The starting design is an antibody Fv set against the toxin CcdB from Campylobacterota.

Target sequence: MAQFDVYPNPNESSAALFPYLVDITNPLHDDLKLRVVVPLCSDGAAIRHLNPIFTIEGKAVYLSVMDIAGVPASLLSKAPVANLSEKHSEIIDAIDFLLNGF

Starting design: VH: EVQLQESGPSLVKPSQTLSLTCSVTGDSITRGFWNWIRKFPGNKLEYMGYIRKSGTAYYNPSLKSRISITRDTSKNQYYLQLNSVTTEDTATYYCARTIGLTGFDYWGQGTTLTVSS VL: DVLMTQTPLSLPVSLGDQASISCRSSQSLLDRYGNNYLEWYLQKPGQSPKLLIYKASNRASGVPDRFSGSGSGTDFTLKISRVEAEDLGVYYCFQRFYPLSTFGAGTKLELK

This is the structural model for those sequences.
Amino acid sequence: MAQFDVYPNPNESSAALFPYLVDITNPLHDDLKLRVVVPLCSDGAAIRHLNPIFTIEGKAVYLSVMDIAGVPASLLSKAPVANLSEKHSEIIDAIDFLLNGF
Amino acid sequence: EVQLQESGPSLVKPSQTLSLTCSVTGDSITRGFWNWIRKFPGNKLEYMGYIRKSGTAYYNPSLKSRISITRDTSKNQYYLQLNSVTTEDTATYYCARTIGLTGFDYWGQGTTLTVSS
Amino acid sequence: DVLMTQTPLSLPVSLGDQASISCRSSQSLLDRYGNNYLEWYLQKPGQSPKLLIYKASNRASGVPDRFSGSGSGTDFTLKISRVEAEDLGVYYCFQRFYPLSTFGAGTKLELK
Repeated sequence: MAQFDVYPNPNESSAALFPYLVDITNPLHDDLKLRVVVPLCSDGAAIRHLNPIFTIEGKAVYLSVMDIAGVPASLLSKAPVANLSEKHSEIIDAIDFLLNGF
Repeated sequence: EVQLQESGPSLVKPSQTLSLTCSVTGDSITRGFWNWIRKFPGNKLEYMGYIRKSGTAYYNPSLKSRISITRDTSKNQYYLQLNSVTTEDTATYYCARTIGLTGFDYWGQGTTLTVSS
Repeated sequence: DVLMTQTPLSLPVSLGDQASISCRSSQSLLDRYGNNYLEWYLQKPGQSPKLLIYKASNRASGVPDRFSGSGSGTDFTLKISRVEAEDLGVYYCFQRFYPLSTFGAGTKLELK
């Protein structure tokens, strides 16, 4: 697993709203049993700077930074469907906006 | 209290590069979005772009090939560079700060720049 | 680009009149939480623009309560309940919901 890998949401009950999870954990922490993930949301209008929009498997989804969470690494057992490393600065800027407003 | 002040030349020749400085006192330019806005003759305003805490810049697509916004955090200044100017770039240029989504809360006084041969 | 259409472009008034300025955006400025990302600015002669209203209806610090903003989605209004001489100048609406933020063309509030 690599930083910014995009996984299908393993929780079927929430997958319609949150089809994917993005692993944002830096490789420095790969020896930990936890990953920090941000859900990608399929519904609602994205807030500027807070919720960047990406296309995953032909679907428009937004990064729901308010739902950032730590999960067991074993939860991410399926193959990733995409990687968002080219969007690194957009993802980090959204987290900065969440935490600092800038 | 936060203060912004634009500085630079008042006259630039066509095809040259416009370079302006915004000097900030009263807060760090690492705290906010730091914007450039210009007002044309006839009172029309155009949003040009910003630089933010991370150093990420955003540019108005109509200017994207010509504009650069940079900063020097040690001097607490940020800069506008606009290449290949024409007389259509004659305007009053403003620097302004944004925090979050609450508007441009502090503005510089503005500096008028004329593009003429 | 999101087009911001202000009407009227010129608004002659007498001191003490109520004034009303309209701004229409080509796309909705409403998020899923009920916020409208529409701002109003006043530029008085010889001065920089000053923020009056943010998020459609919130007065900025120090703005007199004779200024009020209203509207939602695509249609927004700025009202001045009683125009004073210090209110004269050019009023701009501005949206910051989309990546390219855009201004309206301005409304000049001037004496008859």

All structures and binding outcomes here are computed predictions, not experimental observations. Numbering runs sequentially along each chain. Binder residues carry VH or VL, and all others belong to the target.

VH CDR-H2 faces an acidic stretch of target helix, where VH Arg52, VH Ser54 and VH Thr56 engage Asp93 and VH Lys53 pairs with Asp96. VH Phe33 rests against His49, Phe97 and the terminal Phe102. VL CDR-L3 gathers around Arg48 in a target loop, while CDR-L1 reaches Ile47 and Tyr62. Each step modifies the best design so far, the incumbent, and is compared with it.

Step 1 combines VH serine 54 to leucine, VH isoleucine 99 to valine, VL proline 99 to glycine and VL serine 101 to glycine. The outcome is a large loss of predicted binding. The original residues supply hydrogen bonds to Asp93 and Arg48, and the variant has no reliable pose. Lost hydroxyls or a floppier CDR-L3 could contribute.

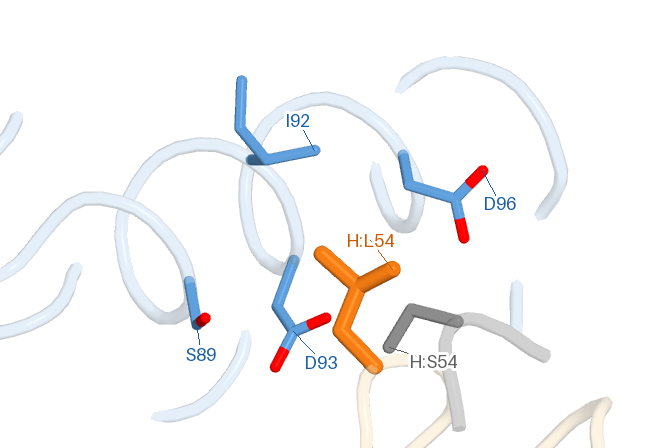
VH serine 54 to leucine near Asp93 and Asp96, with the old side chain gray, the new one orange and target residues blue. These views use one predicted model apiece and draw its polar contacts as dashes; some don't hold up in repeat predictions, and the text doesn't count them.

Step 2 makes VH arginine 52 to tyrosine, VH lysine 53 to arginine, VH isoleucine 99 to arginine and VL tyrosine 98 to glutamine. These leave the modelled hold on the target much tighter, and the variant becomes the incumbent. VH Tyr52 trades the Asp93 salt bridge for broader packing and hydrogen bonds to Asp96 and the Phe97 backbone. VH Arg53 keeps the Asp96 salt bridge and reaches Asn100, VH Arg99 settles against Phe102, and VL Gln98 meets Ala46, Arg48 and Ile53. The credit belongs to the set.

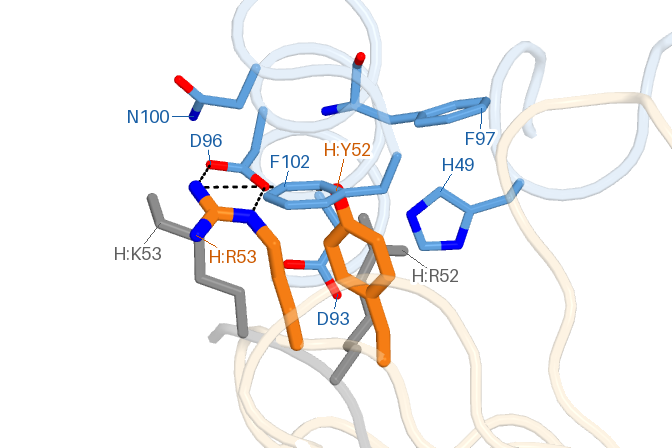
VH arginine 52 to tyrosine and VH lysine 53 to arginine, with Asp93, Asp96, Phe97 and Phe102.

Step 3, VH serine 54 to proline, gives a large predicted affinity loss. The serine hydrogen-bonds to Asp93, whereas the variant cannot be placed with confidence. Proline removes the hydroxyl and may also distort the CDR-H2 turn.

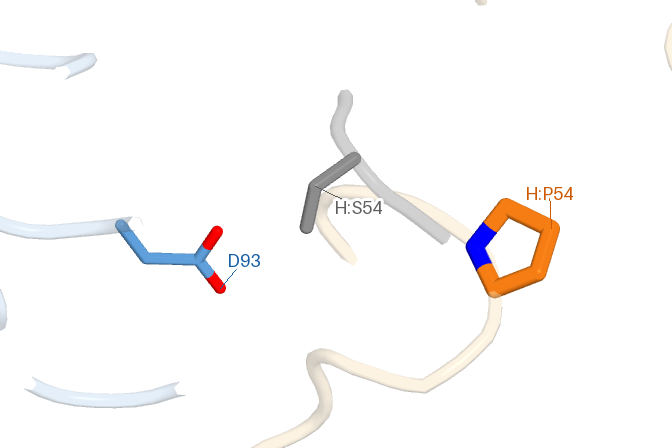
VH serine 54 to proline beside Asp93, overlaid on the earlier design's pose.

Step 4 pairs VH threonine 98 to glutamate with VL serine 101 to glycine. The computed consequence for complex formation is a gain, and both are carried forward. Where threonine only grazes Arg48, VH Glu98 in CDR-H3 forms a salt bridge with it and a hydrogen bond to His49. VL position 101 has marginal contact before and after, so the new charge pair is the likelier cause.

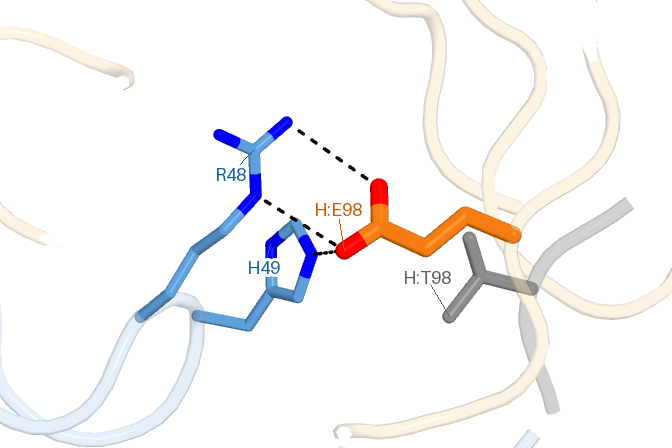
VH threonine 98 to glutamate, with Arg48 and His49.

Step 5 tries VL arginine 32 to phenylalanine with VL glycine 101 to tryptophan. The predicted binding outlook is strongly negative. VL Arg32 pairs with Asp67, hydrogen-bonds to Tyr62 and Ser64, and lies against Phe18, Cys41 and Asp43; phenylalanine merely brushes Ala45. Tryptophan leans on Arg48, but the pose shifts and Arg48 loses its hydrogen bonds to VH Asn35 and VH Tyr47. Either substitution could be responsible.

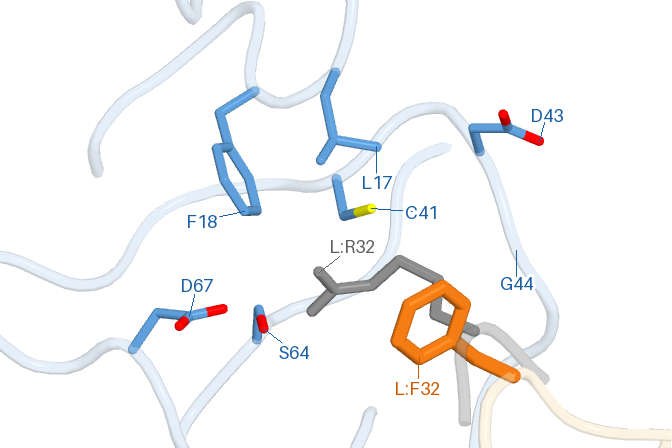
VL arginine 32 to phenylalanine, with Phe18, Asp43, Ser64 and Asp67.

Step 6, VL proline 99 to isoleucine, is expected to make binding neither stronger nor weaker. Neither residue keeps a stable contact with the target, which may explain the tolerance at this CDR-L3 position. The incumbent retains proline.

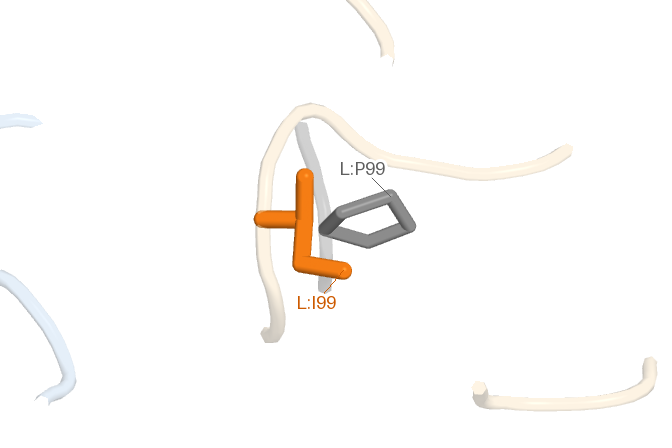
VL proline 99 to isoleucine, with no target residue near enough to draw.

Step 7 is VH glycine 100 to valine, and the outcome is a loss of predicted binding. Valine makes firmer contact with Phe97 than glycine does, but neighbouring VH Leu101 comes away from Ile47 and Phe97. A side chain here appears to disturb more useful CDR-H3 packing than it adds.

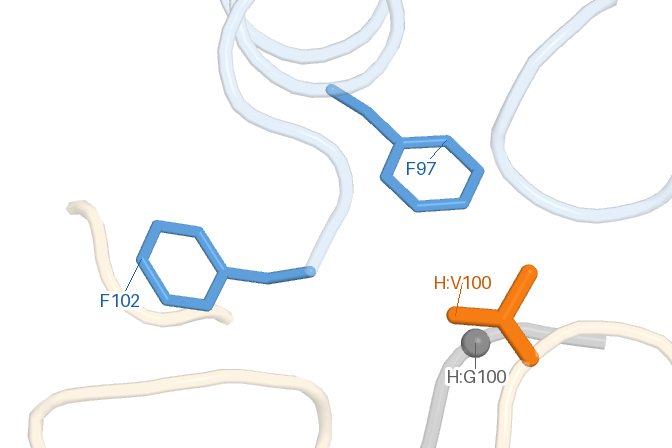
VH glycine 100 to valine, with Phe97 and Phe102.

Step 8, VH arginine 53 to leucine with VH phenylalanine 104 to glutamate, leaves the modelled hold much looser. Leucine still touches Phe102 but gives up Asn100 and the Asp96 salt bridge. VH position 104 hardly reaches Arg48 in either form, although replacing its ring with a charge could unsettle the base of CDR-H3. CDR-L1 also loses contacts with Ala45 and Cys41.

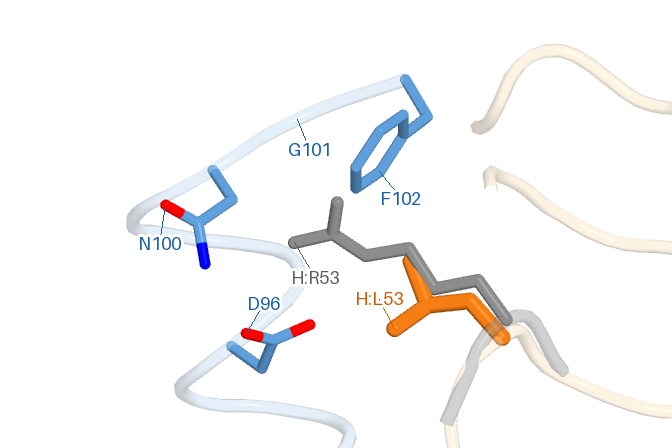
VH arginine 53 to leucine, with Asp96, Asn100 and Phe102.

Step 9 combines VH phenylalanine 33 to proline, VL serine 28 to leucine, VL tyrosine 37 to phenylalanine and VL glycine 101 to phenylalanine. Predicted affinity falls sharply. No dependable pose emerges, so the cause is uncertain. Removing the CDR-H1 ring that lies against His49, Phe97 and Phe102 is one candidate, and added bulk near Arg48 is another.

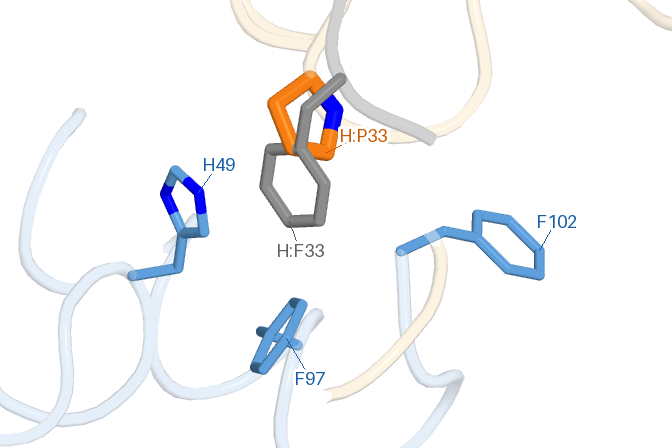
VH phenylalanine 33 to proline, with His49, Phe97 and Phe102.

Step 10, VL glycine 101 to serine, makes no real difference to computed complex formation, so glycine stays. The restored serine hydrogen-bonds to Arg48, while VL Leu100 loses its backbone bond to that residue. Because this undoes half of step 4 at no evident cost, it points to VH Glu98 as the source of that gain.

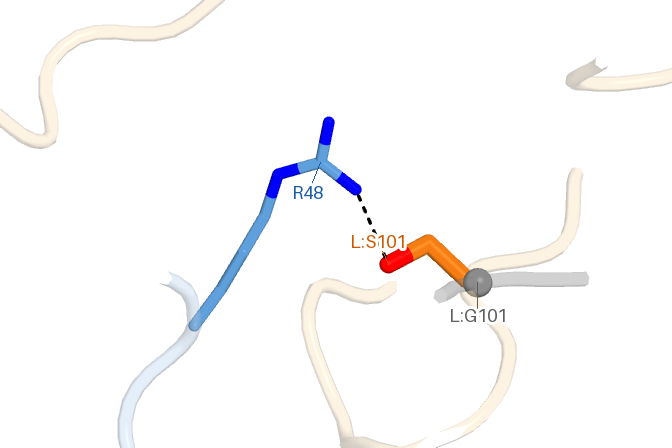
VL glycine 101 to serine beside Arg48.

Step 11 joins VH tyrosine 52 to aspartate with VH glycine 100 to phenylalanine. The modelled binding outlook is strongly negative. Aspartate gives up the tyrosine's hydrogen bonds and puts a negative charge beside Asp93. Phenylalanine reaches Ile47, His49, Leu50 and Phe97, yet VH Leu101 loses the same packing as in step 7. Repulsion and crowding plausibly both contribute.

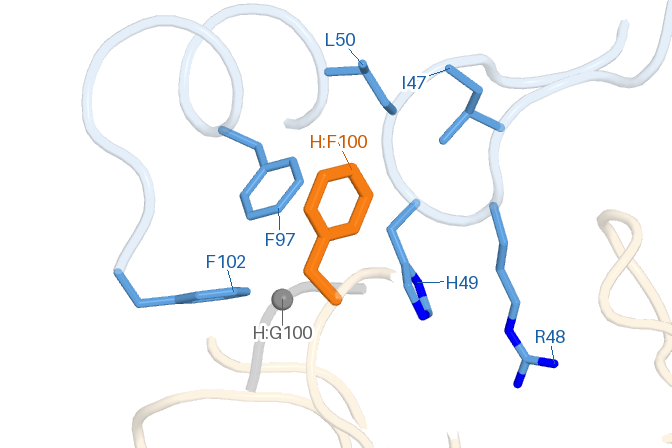
VH glycine 100 to phenylalanine, with Ile47, His49, Leu50 and Phe97.

Step 12 is VL arginine 96 to alanine. There is reason to expect stronger binding, and the variant becomes the incumbent. The CDR-L3 arginine presses against Arg48, positive charge beside positive charge, whereas alanine scarcely reaches it. Relief of that repulsion seems to outweigh the lost packing and a lost hydrogen bond between VH Asn35 and Arg48.

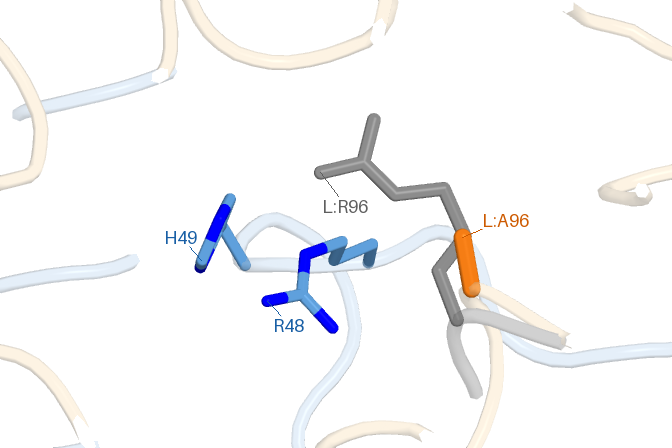
VL arginine 96 to alanine, with Arg48 and His49.

Step 13 makes VH glutamate 98 to aspartate, VH arginine 99 to lysine, VH phenylalanine 104 to leucine and VL leucine 29 to isoleucine. The outcome is a large loss of predicted binding. Aspartate keeps the His49 hydrogen bond but not the Arg48 salt bridge, presumably because it is shorter. Lysine still meets Phe102, and the other two positions have little target contact. Lost reach is the clearest explanation, though it is not tested alone.

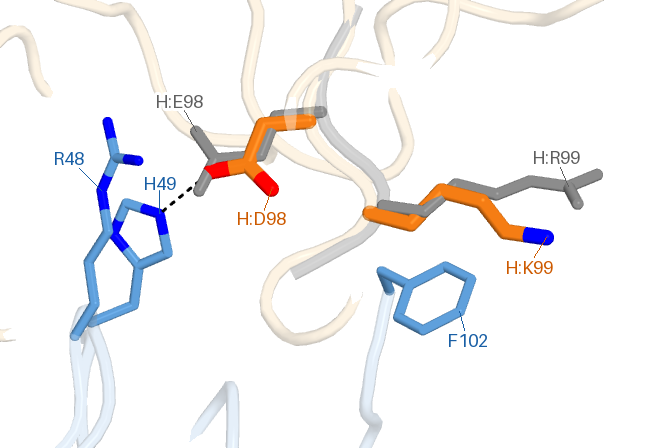
VH glutamate 98 to aspartate and VH arginine 99 to lysine, with Arg48, His49 and Phe102.

Step 14 combines VH phenylalanine 33 to leucine, VH tyrosine 50 to serine, VH leucine 101 to glutamate and VL phenylalanine 94 to serine. These leave the predicted hold far looser. In the incumbent, the three VH residues together cover Ile47, Arg48, His49 and Phe97; the variant finds no convincing placement. Shrinking the rings and charging the leucine position probably dismantles that largely nonpolar surface.

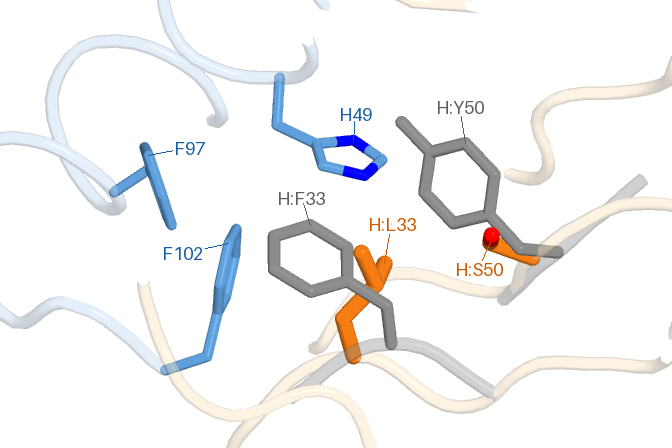
VH phenylalanine 33 to leucine and VH tyrosine 50 to serine, with His49, Phe97 and Phe102.

Step 15, VH serine 54 to leucine with VL tyrosine 33 to proline, gives a predicted affinity loss. Leucine exchanges the Asp93 hydrogen bond for contact with Asp96, a poor chemical partner for a hydrocarbon. Proline gives up the tyrosine's packing against Ile47. The two effects cannot be separated.

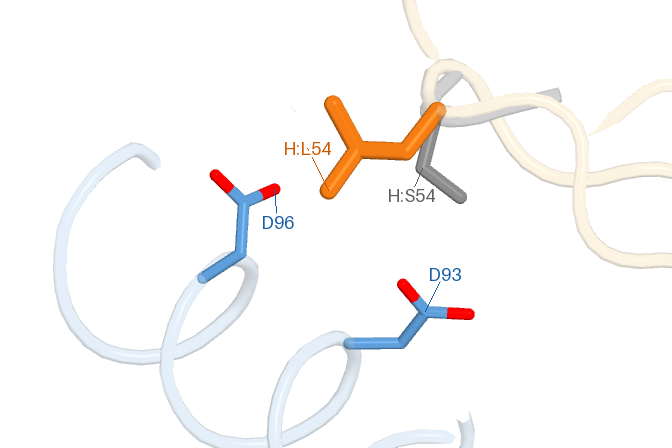
VH serine 54 to leucine, with Asp93 and Asp96.

Step 16 is VH glutamate 98 to lysine, and the computed consequence for complex formation is a large loss. Glutamate engages both Arg48 and His49, while the lysine variant has no trustworthy pose. Reversing the charge probably turns attraction to Arg48 into repulsion.

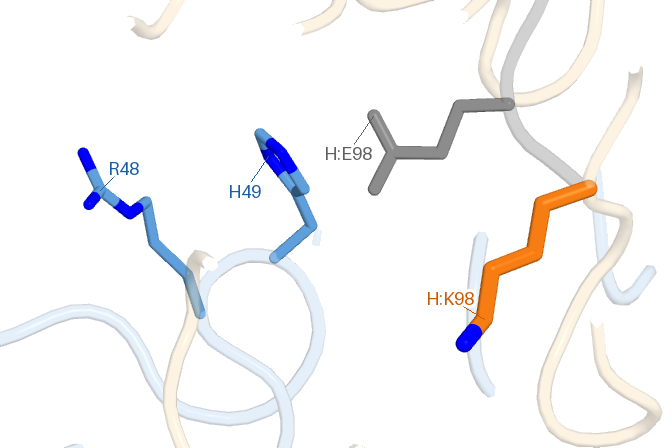
VH glutamate 98 to lysine, with Arg48 and His49.

Step 17 tries VH glycine 32 to lysine, VH tyrosine 50 to phenylalanine, VL arginine 32 to lysine and VL leucine 100 to glutamine. The predicted binding outlook is strongly negative. The pose is too uncertain to show new contacts. Phenylalanine lacks the hydroxyl for a hydrogen bond to His49, and lysine may not reproduce the network of VL Arg32 with Tyr62, Ser64 and Asp67, but neither effect is isolated.

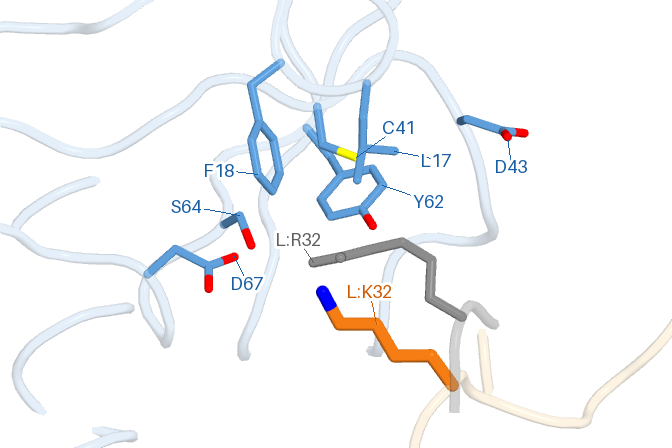
VL arginine 32 to lysine, with Asp43, Tyr62, Ser64 and Asp67.

Step 18, VH tyrosine 52 to isoleucine, is expected to make binding much weaker. Isoleucine still touches Asp93 but cannot hydrogen-bond to Asp96 or the Phe97 backbone. Contacts elsewhere also lapse, including the bond from VH Tyr50 to His49. This site appears to need the tyrosine's shape and hydroxyl, beyond simple hydrophobic bulk.

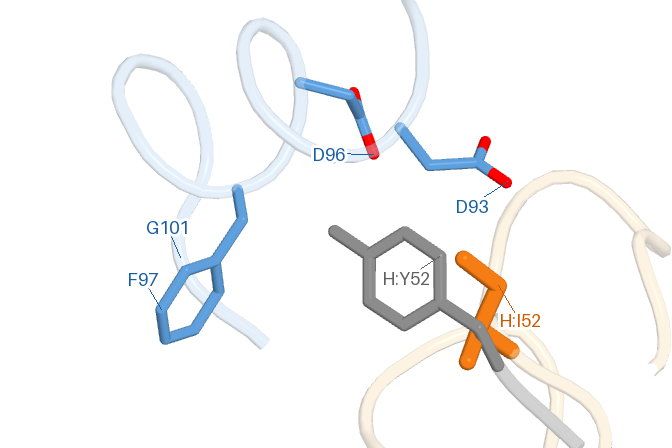
VH tyrosine 52 to isoleucine, with Asp93, Asp96 and Phe97.

The best design overall is the incumbent from step 12, which has a confidently modelled interface and is predicted to bind far better than the start. It carries VH Tyr52, VH Arg53, VH Arg99 and VL Gln98 from step 2, VH Glu98 and VL Gly101 from step 4, and VL Ala96 from step 12.

Final design: VH: EVQLQESGPSLVKPSQTLSLTCSVTGDSITRGFWNWIRKFPGNKLEYMGYIYRSGTAYYNPSLKSRISITRDTSKNQYYLQLNSVTTEDTATYYCARERGLTGFDYWGQGTTLTVSS VL: DVLMTQTPLSLPVSLGDQASISCRSSQSLLDRYGNNYLEWYLQKPGQSPKLLIYKASNRASGVPDRFSGSGSGTDFTLKISRVEAEDLGVYYCFQAFQPLGTFGAGTKLELK

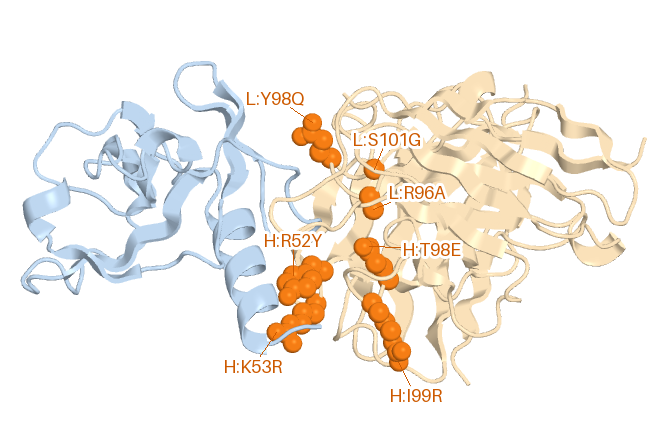
The whole final complex, with the target pale blue, the binder pale orange and side chains that differ from the start as orange spheres.

At the target's Arg48 and His49, the predictions favor an acid with glutamate's reach at VH 98 and a small neutral residue at VL 96. Along the Asp93 to Phe97 helix, they favor tyrosine at VH 52 and a small hydrogen-bonding serine at VH 54. Single substitutions support the importance of all four positions.

With less certainty, since the evidence comes from combined substitutions, they favor arginines at VH 53 and VL 32 to pair with Asp96 and Asp67, respectively. The same holds for aromatic rings at VH 33 and VH 50 and leucine at VH 101, which together cover Ile47, His49 and Phe97. VL 99 accepts proline or isoleucine, and VL 101 accepts glycine or serine.

The predictions disfavor positive charge facing Arg48, proline at VH 54 and bulk in place of VH Gly100, and probably also an acid beside Asp93 or a large ring at VL 101. They favor matching each charged patch of this target while leaving the neighbouring nonpolar packing undisturbed.